The target is DRG82_04145, a bacterial protein of the UPF0235 family, and the sequence used here may be one domain of it. The site is a stretch of beta sheet with an adjoining loop, offering hydrophobic patches, exposed backbone and several charged side chains.

Target sequence: MDKEDEKNSIISVKVVPRSSRNQIVADDSEGVWRLKVTSPPVEGKANKAVRQYLAKCLGIAKGRVEIISGEKAKLKSVRIEGLEQKTVKRLLAEHMVKNPEVRSQNPE

The starting design is a helical minibinder of 71 residues: NSRGLSLAERKRIVNIAGKKMALYIEEENDEQGLIIFNAELASHGIDEDELSLYTKDAYYYIRLYRRLRAQ

The binder's second helix lies across the sheet, with Gln32, Ile35, Ile36 and Ala39 against the strands and Ser43 at the loop. Its first helix contributes Lys20 and Tyr24 beside target Ile68, and its third contributes Glu48. All structures and binding effects here are computed predictions, not experimental findings. Each variant carries one mutation in the binder and is compared with the parent sequence, meaning the best design up to that point.

## Glu48 to Phe

Predicted affinity following Glu48 to Phe turns out lower. In the parent, this third-helix glutamate forms a salt bridge with target Lys14. Phenylalanine cannot pair with that charge, and the variant has no reliable docking position, which suggests that the bridge helps locate the binder.

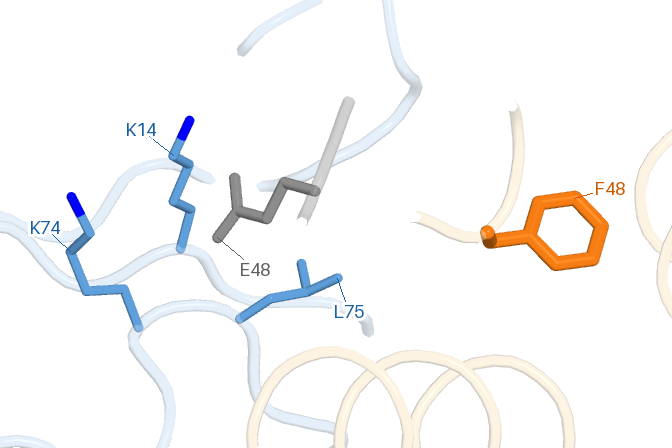
Glu48 to Phe on the parent pose near target Lys14, Lys74 and Leu75, with the old side chain gray, the new one orange and target residues blue. These views use one predicted model apiece and draw its polar contacts as dashes; the text follows the consensus of the predictions, so the two can differ.

## Ile36 to Val

Once Ile36 to Val is introduced, the design is expected to bind more weakly. Ile36 rests on target Ile10 and Ile68 and makes a backbone hydrogen bond with Ser69. Valine is only one carbon smaller, yet the placement becomes uncertain. Isoleucine's extra reach may be needed to fill this hydrophobic patch.

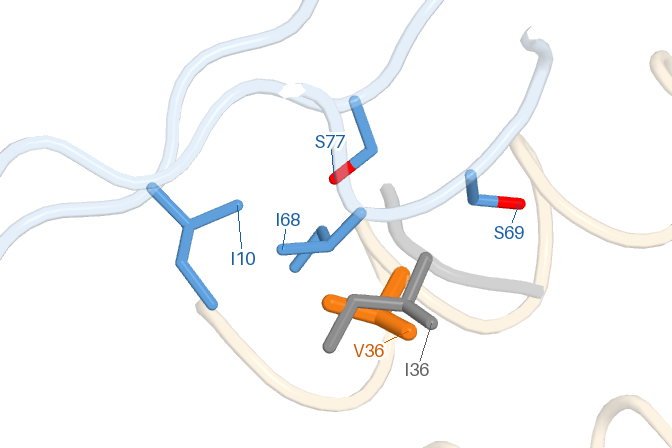
Ile36 to Val, with target Ile10, Ile68, Ser69 and Ser77.

## Ala39 to Glu

Carrying Ala39 to Glu, the design is predicted to be a weaker binder than the parent sequence. The alanine methyl nestles against target Ser69, Lys76 and Ser77, where helix meets sheet. With glutamate, no convincing complex emerges. There is probably too little room, even with a lysine nearby to complement the charge.

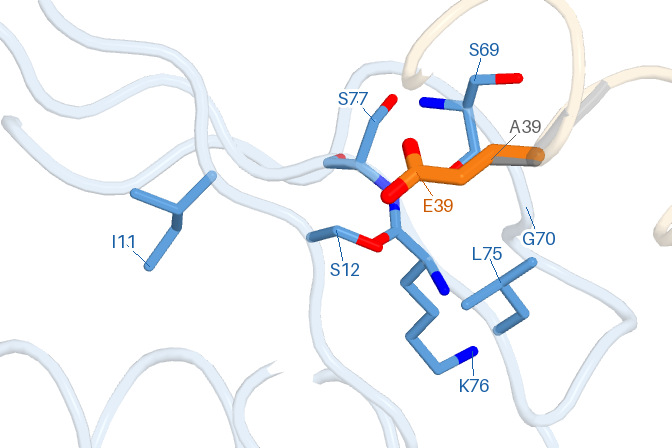
Ala39 to Glu on the parent pose, with target residues including Ser69, Lys76 and Ser77.

## Lys20 to Glu

Computed affinity after Lys20 to Glu is lower. From the first helix, Lys20 donates a hydrogen bond to the backbone of target Ile68. A carboxylate cannot donate to a backbone carbonyl, which may be why the variant fails to settle on the site.

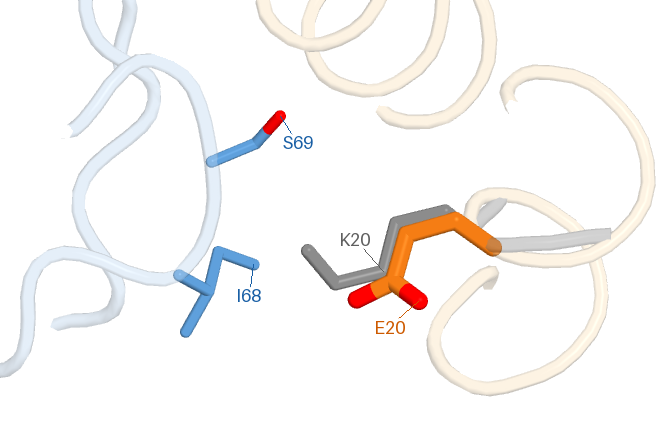
Lys20 to Glu on the parent pose, beside target Ile68 and Ser69.

## Glu48 to Tyr

With Glu48 to Tyr in place, modelled binding weakens. Tyrosine offers a hydroxyl that phenylalanine lacks, but the binder's position is again ill defined. A neutral polar group seems a poor substitute for the salt bridge to target Lys14.

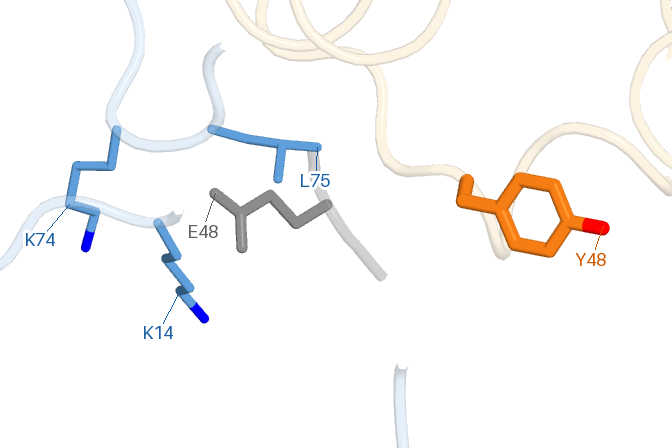
Glu48 to Tyr on the parent pose, near target Lys14, Lys74 and Leu75.

## Asn38 to Leu

The variant bearing Asn38 to Leu probably binds less well than the parent sequence, according to the prediction. Asn38, on the second helix, only grazes target Leu75. Leucine might seem a natural partner there, but it yields no dependable pose, and the parent's contacts do not explain why.

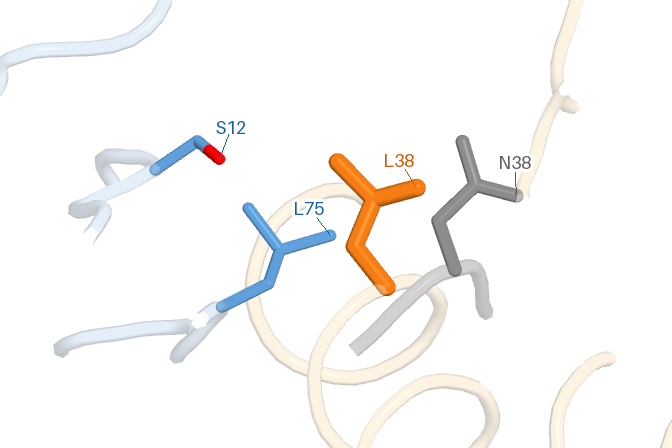
Asn38 to Leu on the parent pose, with target Ser12 and Leu75.

## Ala39 to Met

Following Ala39 to Met, predicted affinity falls. The close fit against target Ser69, Lys76 and Ser77 gives way to an uncertain arrangement. Since flexible, uncharged methionine fails as glutamate does, size is the likely common problem.

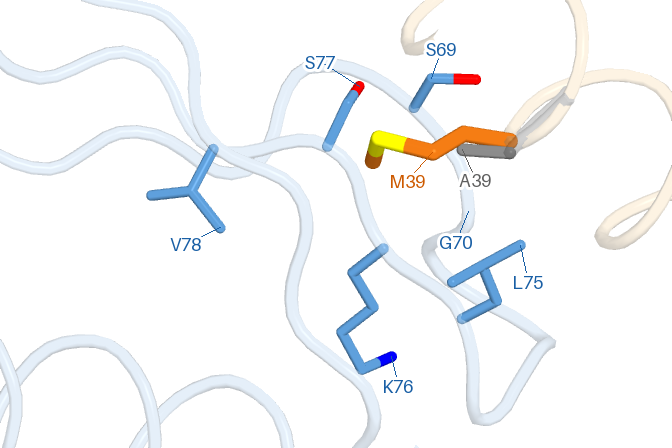
Ala39 to Met on the parent pose, with target residues including Ser69, Lys76 and Ser77.

## Ser43 to Asp

Once Ser43 to Asp is made, the design becomes a tighter binder in the model. Serine simply lies against target Gly70. Aspartate keeps that contact, adds packing on Lys72, and hydrogen-bonds to the backbone of Glu71 and Lys72. A short carboxylate is well suited to a loop's exposed amide groups, and this probably accounts for the gain. The variant becomes the parent sequence.

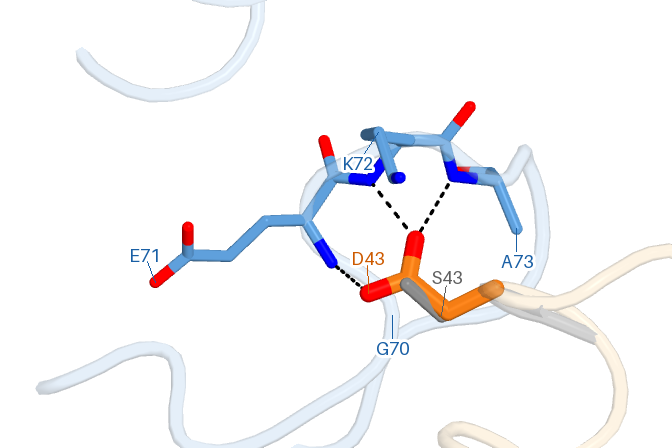
Ser43 to Asp at the target loop of Gly70, Glu71, Lys72 and Ala73.

## Ala42 to Trp

Carrying Ala42 to Trp, the design is predicted to bind far more weakly than the parent sequence. Ala42, next to the new aspartate, just brushes target Ala73 and Leu75. With tryptophan the binder cannot be placed with confidence, so that light contact apparently does not signal room for a large ring.

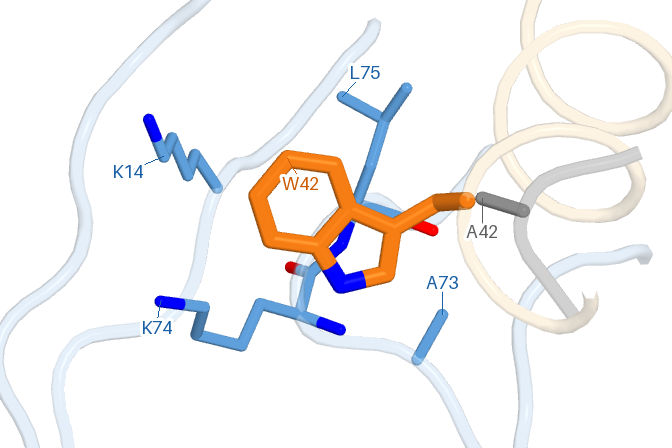
Ala42 to Trp on the parent pose, with target Lys14, Ala73, Lys74 and Leu75.

## Glu28 to Phe

Predicted affinity following Glu28 to Phe turns out higher. Glu28, in the loop between the first two helices, has no lasting contact with the target. Phenylalanine lies against target Asn8, Ser9, Ile10 and Arg79, extending the interface along the sheet.

Its neighbor in the binder, Glu27, now packs against and hydrogen-bonds to target Asn8 and forms a salt bridge with Arg79. Binder Glu40 loses a hydrogen bond to target Ser69, but the newly covered surface and polar contacts appear to outweigh that. Phe28 joins Asp43 in the parent sequence.

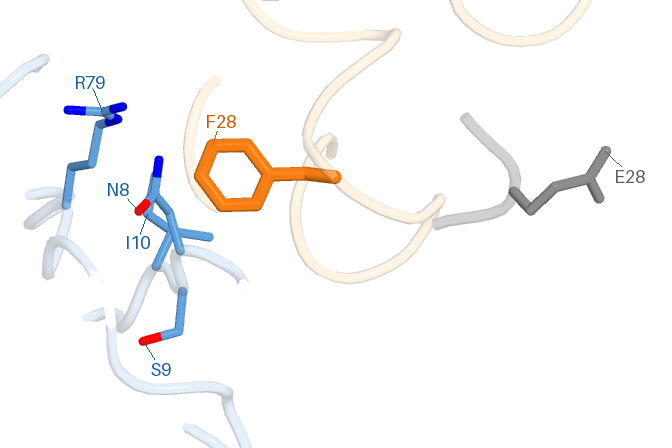
Glu28 to Phe, with the old binder laid onto the new pose beside target Asn8, Ser9, Ile10 and Arg79.

## Glu26 to Asp

With Glu26 to Asp introduced, expected binding is about the same. Neither side chain at this first-helix position engages the target steadily, and the charge is preserved. The parent keeps Glu26.

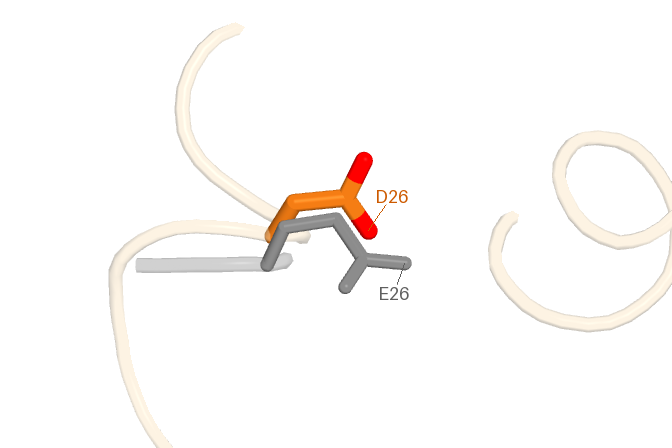
Glu26 to Asp, with no target residue close enough to draw.

## Leu7 to Lys

Bearing Leu7 to Lys, the design is predicted to bind much like the parent sequence. The position lies early in the first helix, away from the target, so the new charge finds no partner there. Leu7 stays.

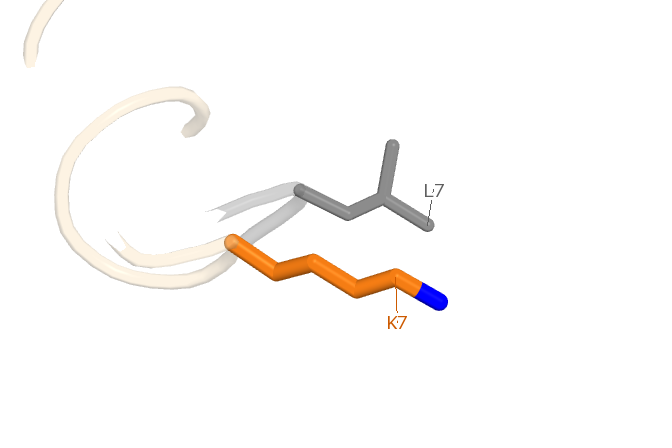
Leu7 to Lys, with no target residue in range.

## Gln32 to Ser

Computed affinity after Gln32 to Ser is much lower. In the current parent, Gln32 lies on target Ile10 and also hydrogen-bonds to Gln85, in a target helix. Serine is polar too, but probably too short for either role, and the complex loses its defined geometry.

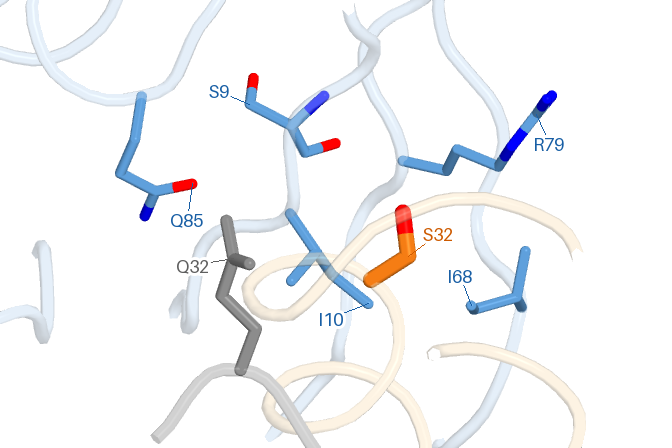
Gln32 to Ser on the parent pose, with target Ser9, Ile10, Ile68, Arg79 and Gln85.

## Glu48 to Ile

Once Glu48 to Ile is introduced, predicted binding becomes far weaker. Even with Asp43 and Phe28 present, giving up the salt bridge to target Lys14 leaves no trustworthy pose. Aromatic and aliphatic replacements have now both failed, pointing to the lost charge as the cause.

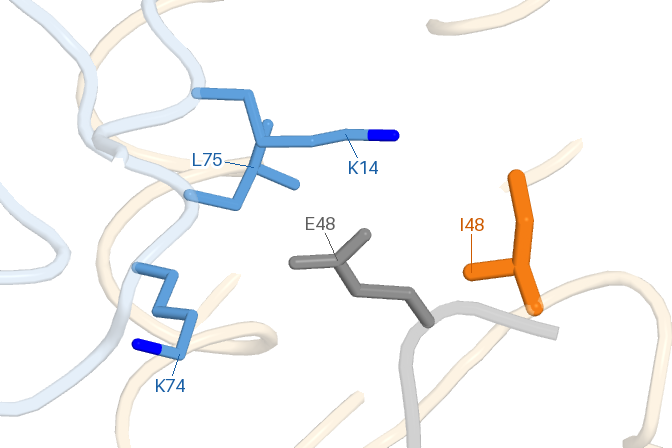
Glu48 to Ile on the parent pose, near target Lys14, Lys74 and Leu75.

## Gly4 to Asn

Carrying Gly4 to Asn, the design is computed to be essentially no different a binder from the parent sequence. Neither residue makes a steady target contact from this loop near the N terminus, and the mutation is not kept.

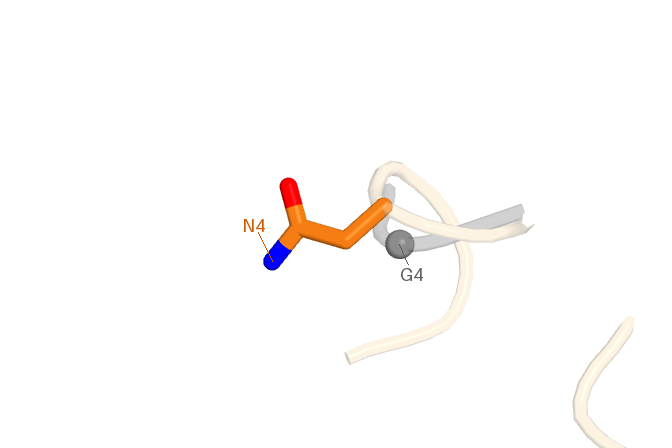
Gly4 to Asn, with no target residue nearby.

## Ala42 to Arg

Following Ala42 to Arg, modelled affinity drops sharply. Arginine does pack on target Leu75, binder Tyr24 gains contact with target Arg79, and binder Glu40 recovers its hydrogen bond to Ser69. However, binder Gln32 and Ile35 both lose their packing on target Ile10, and binder Glu27 its packing on Asn8.

Taken with the tryptophan result, this suggests that bulk at position 42 disturbs how the helix sits on the sheet. New contacts can cost more than they bring if they displace central ones.

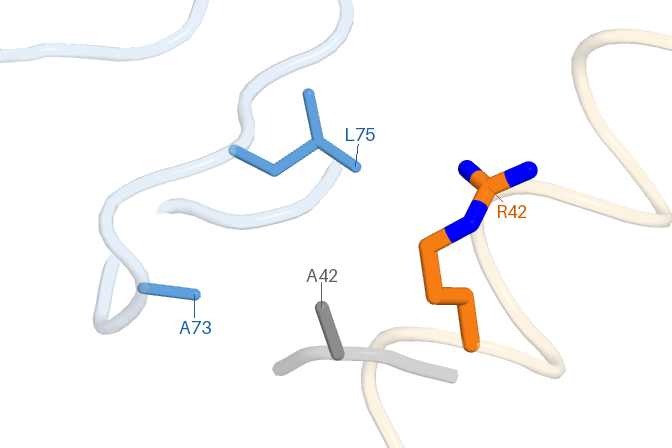
Ala42 to Arg, with target Ala73 and Leu75.

## Gly33 to Leu

With Gly33 to Leu in place, the design is predicted to bind more tightly. Neither residue holds a contact with the target, and the only addition is some distance away, where binder Glu48 now packs against target Lys14 as well as pairing with it.

Leucine favors a helix much more than glycine does, so it may steady the second helix between Gln32 and Ile36, though the contacts alone do not establish this. The mutation is carried into the parent sequence.

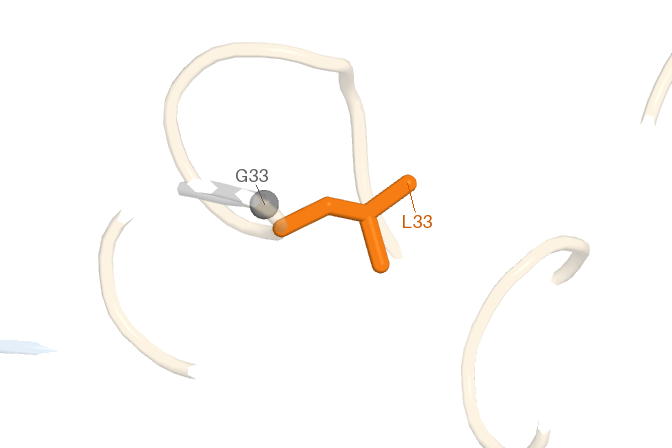
Gly33 to Leu, with no target residue close enough to show.

## Glu31 to Asp

The variant with Glu31 to Asp is expected to bind about as well as the parent sequence. Although it sits on the second helix next to Gln32, neither acid makes a persistent target contact. Glu31 is retained.

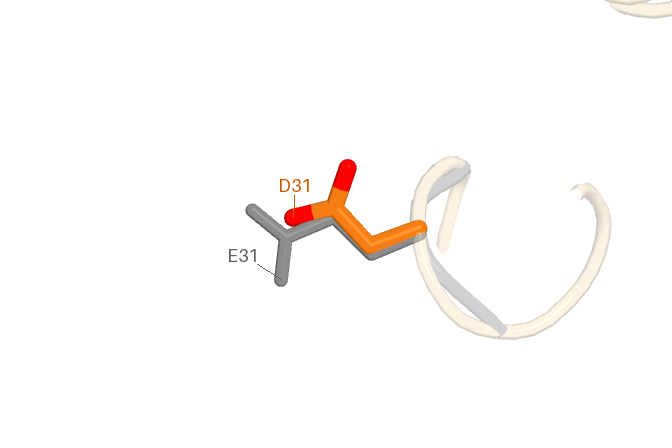
Glu31 to Asp, with no target residue within drawing distance.

## The final design

The best design combines Ser43 to Asp, Glu28 to Phe and Gly33 to Leu. Its predicted binding is far better than that of the starting design, and its interface is modelled with confidence.

Final sequence: NSRGLSLAERKRIVNIAGKKMALYIEEFNDEQLLIIFNAELADHGIDEDELSLYTKDAYYYIRLYRRLRAQ

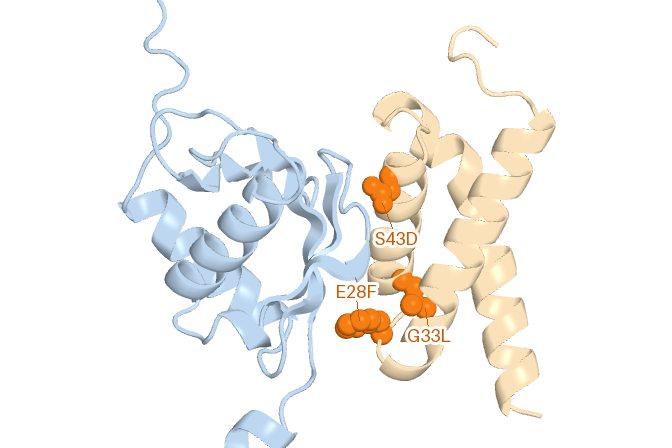
The final complex, with the target pale blue, the binder pale orange and side chains that differ from the start as orange spheres.

## What this target wants from a binder

The predictions favor a helix seated closely on the sheet, with binder Ile35 and Ile36 covering target Ile10 and Ile36 also reaching Ile68 alongside Tyr24. Position 32 suits a long polar side chain that can lie on target Ile10 and reach Gln85. Positions 39 and 42 do best as alanine, and leucine is preferred to glycine at 33, possibly for helix stability.

Around this center, the predictions favor an aromatic ring at binder position 28, with Glu27 beside it engaging target Asn8 and Arg79. Aspartate at 43 takes hydrogen bonds from the target loop, in the final design from the backbone of Glu71 through Ala73. Position 48 wants an acid for target Lys14, and position 20 a donor such as lysine for the backbone of Ile68.

The changes to avoid are enlarging binder residues 39 or 42, shortening 32 or 36, removing the charge at 48, reversing it at 20, and placing leucine at 38. The mutations tried at 4, 7, 26 and 31, none of which holds on to the target, make little predicted difference.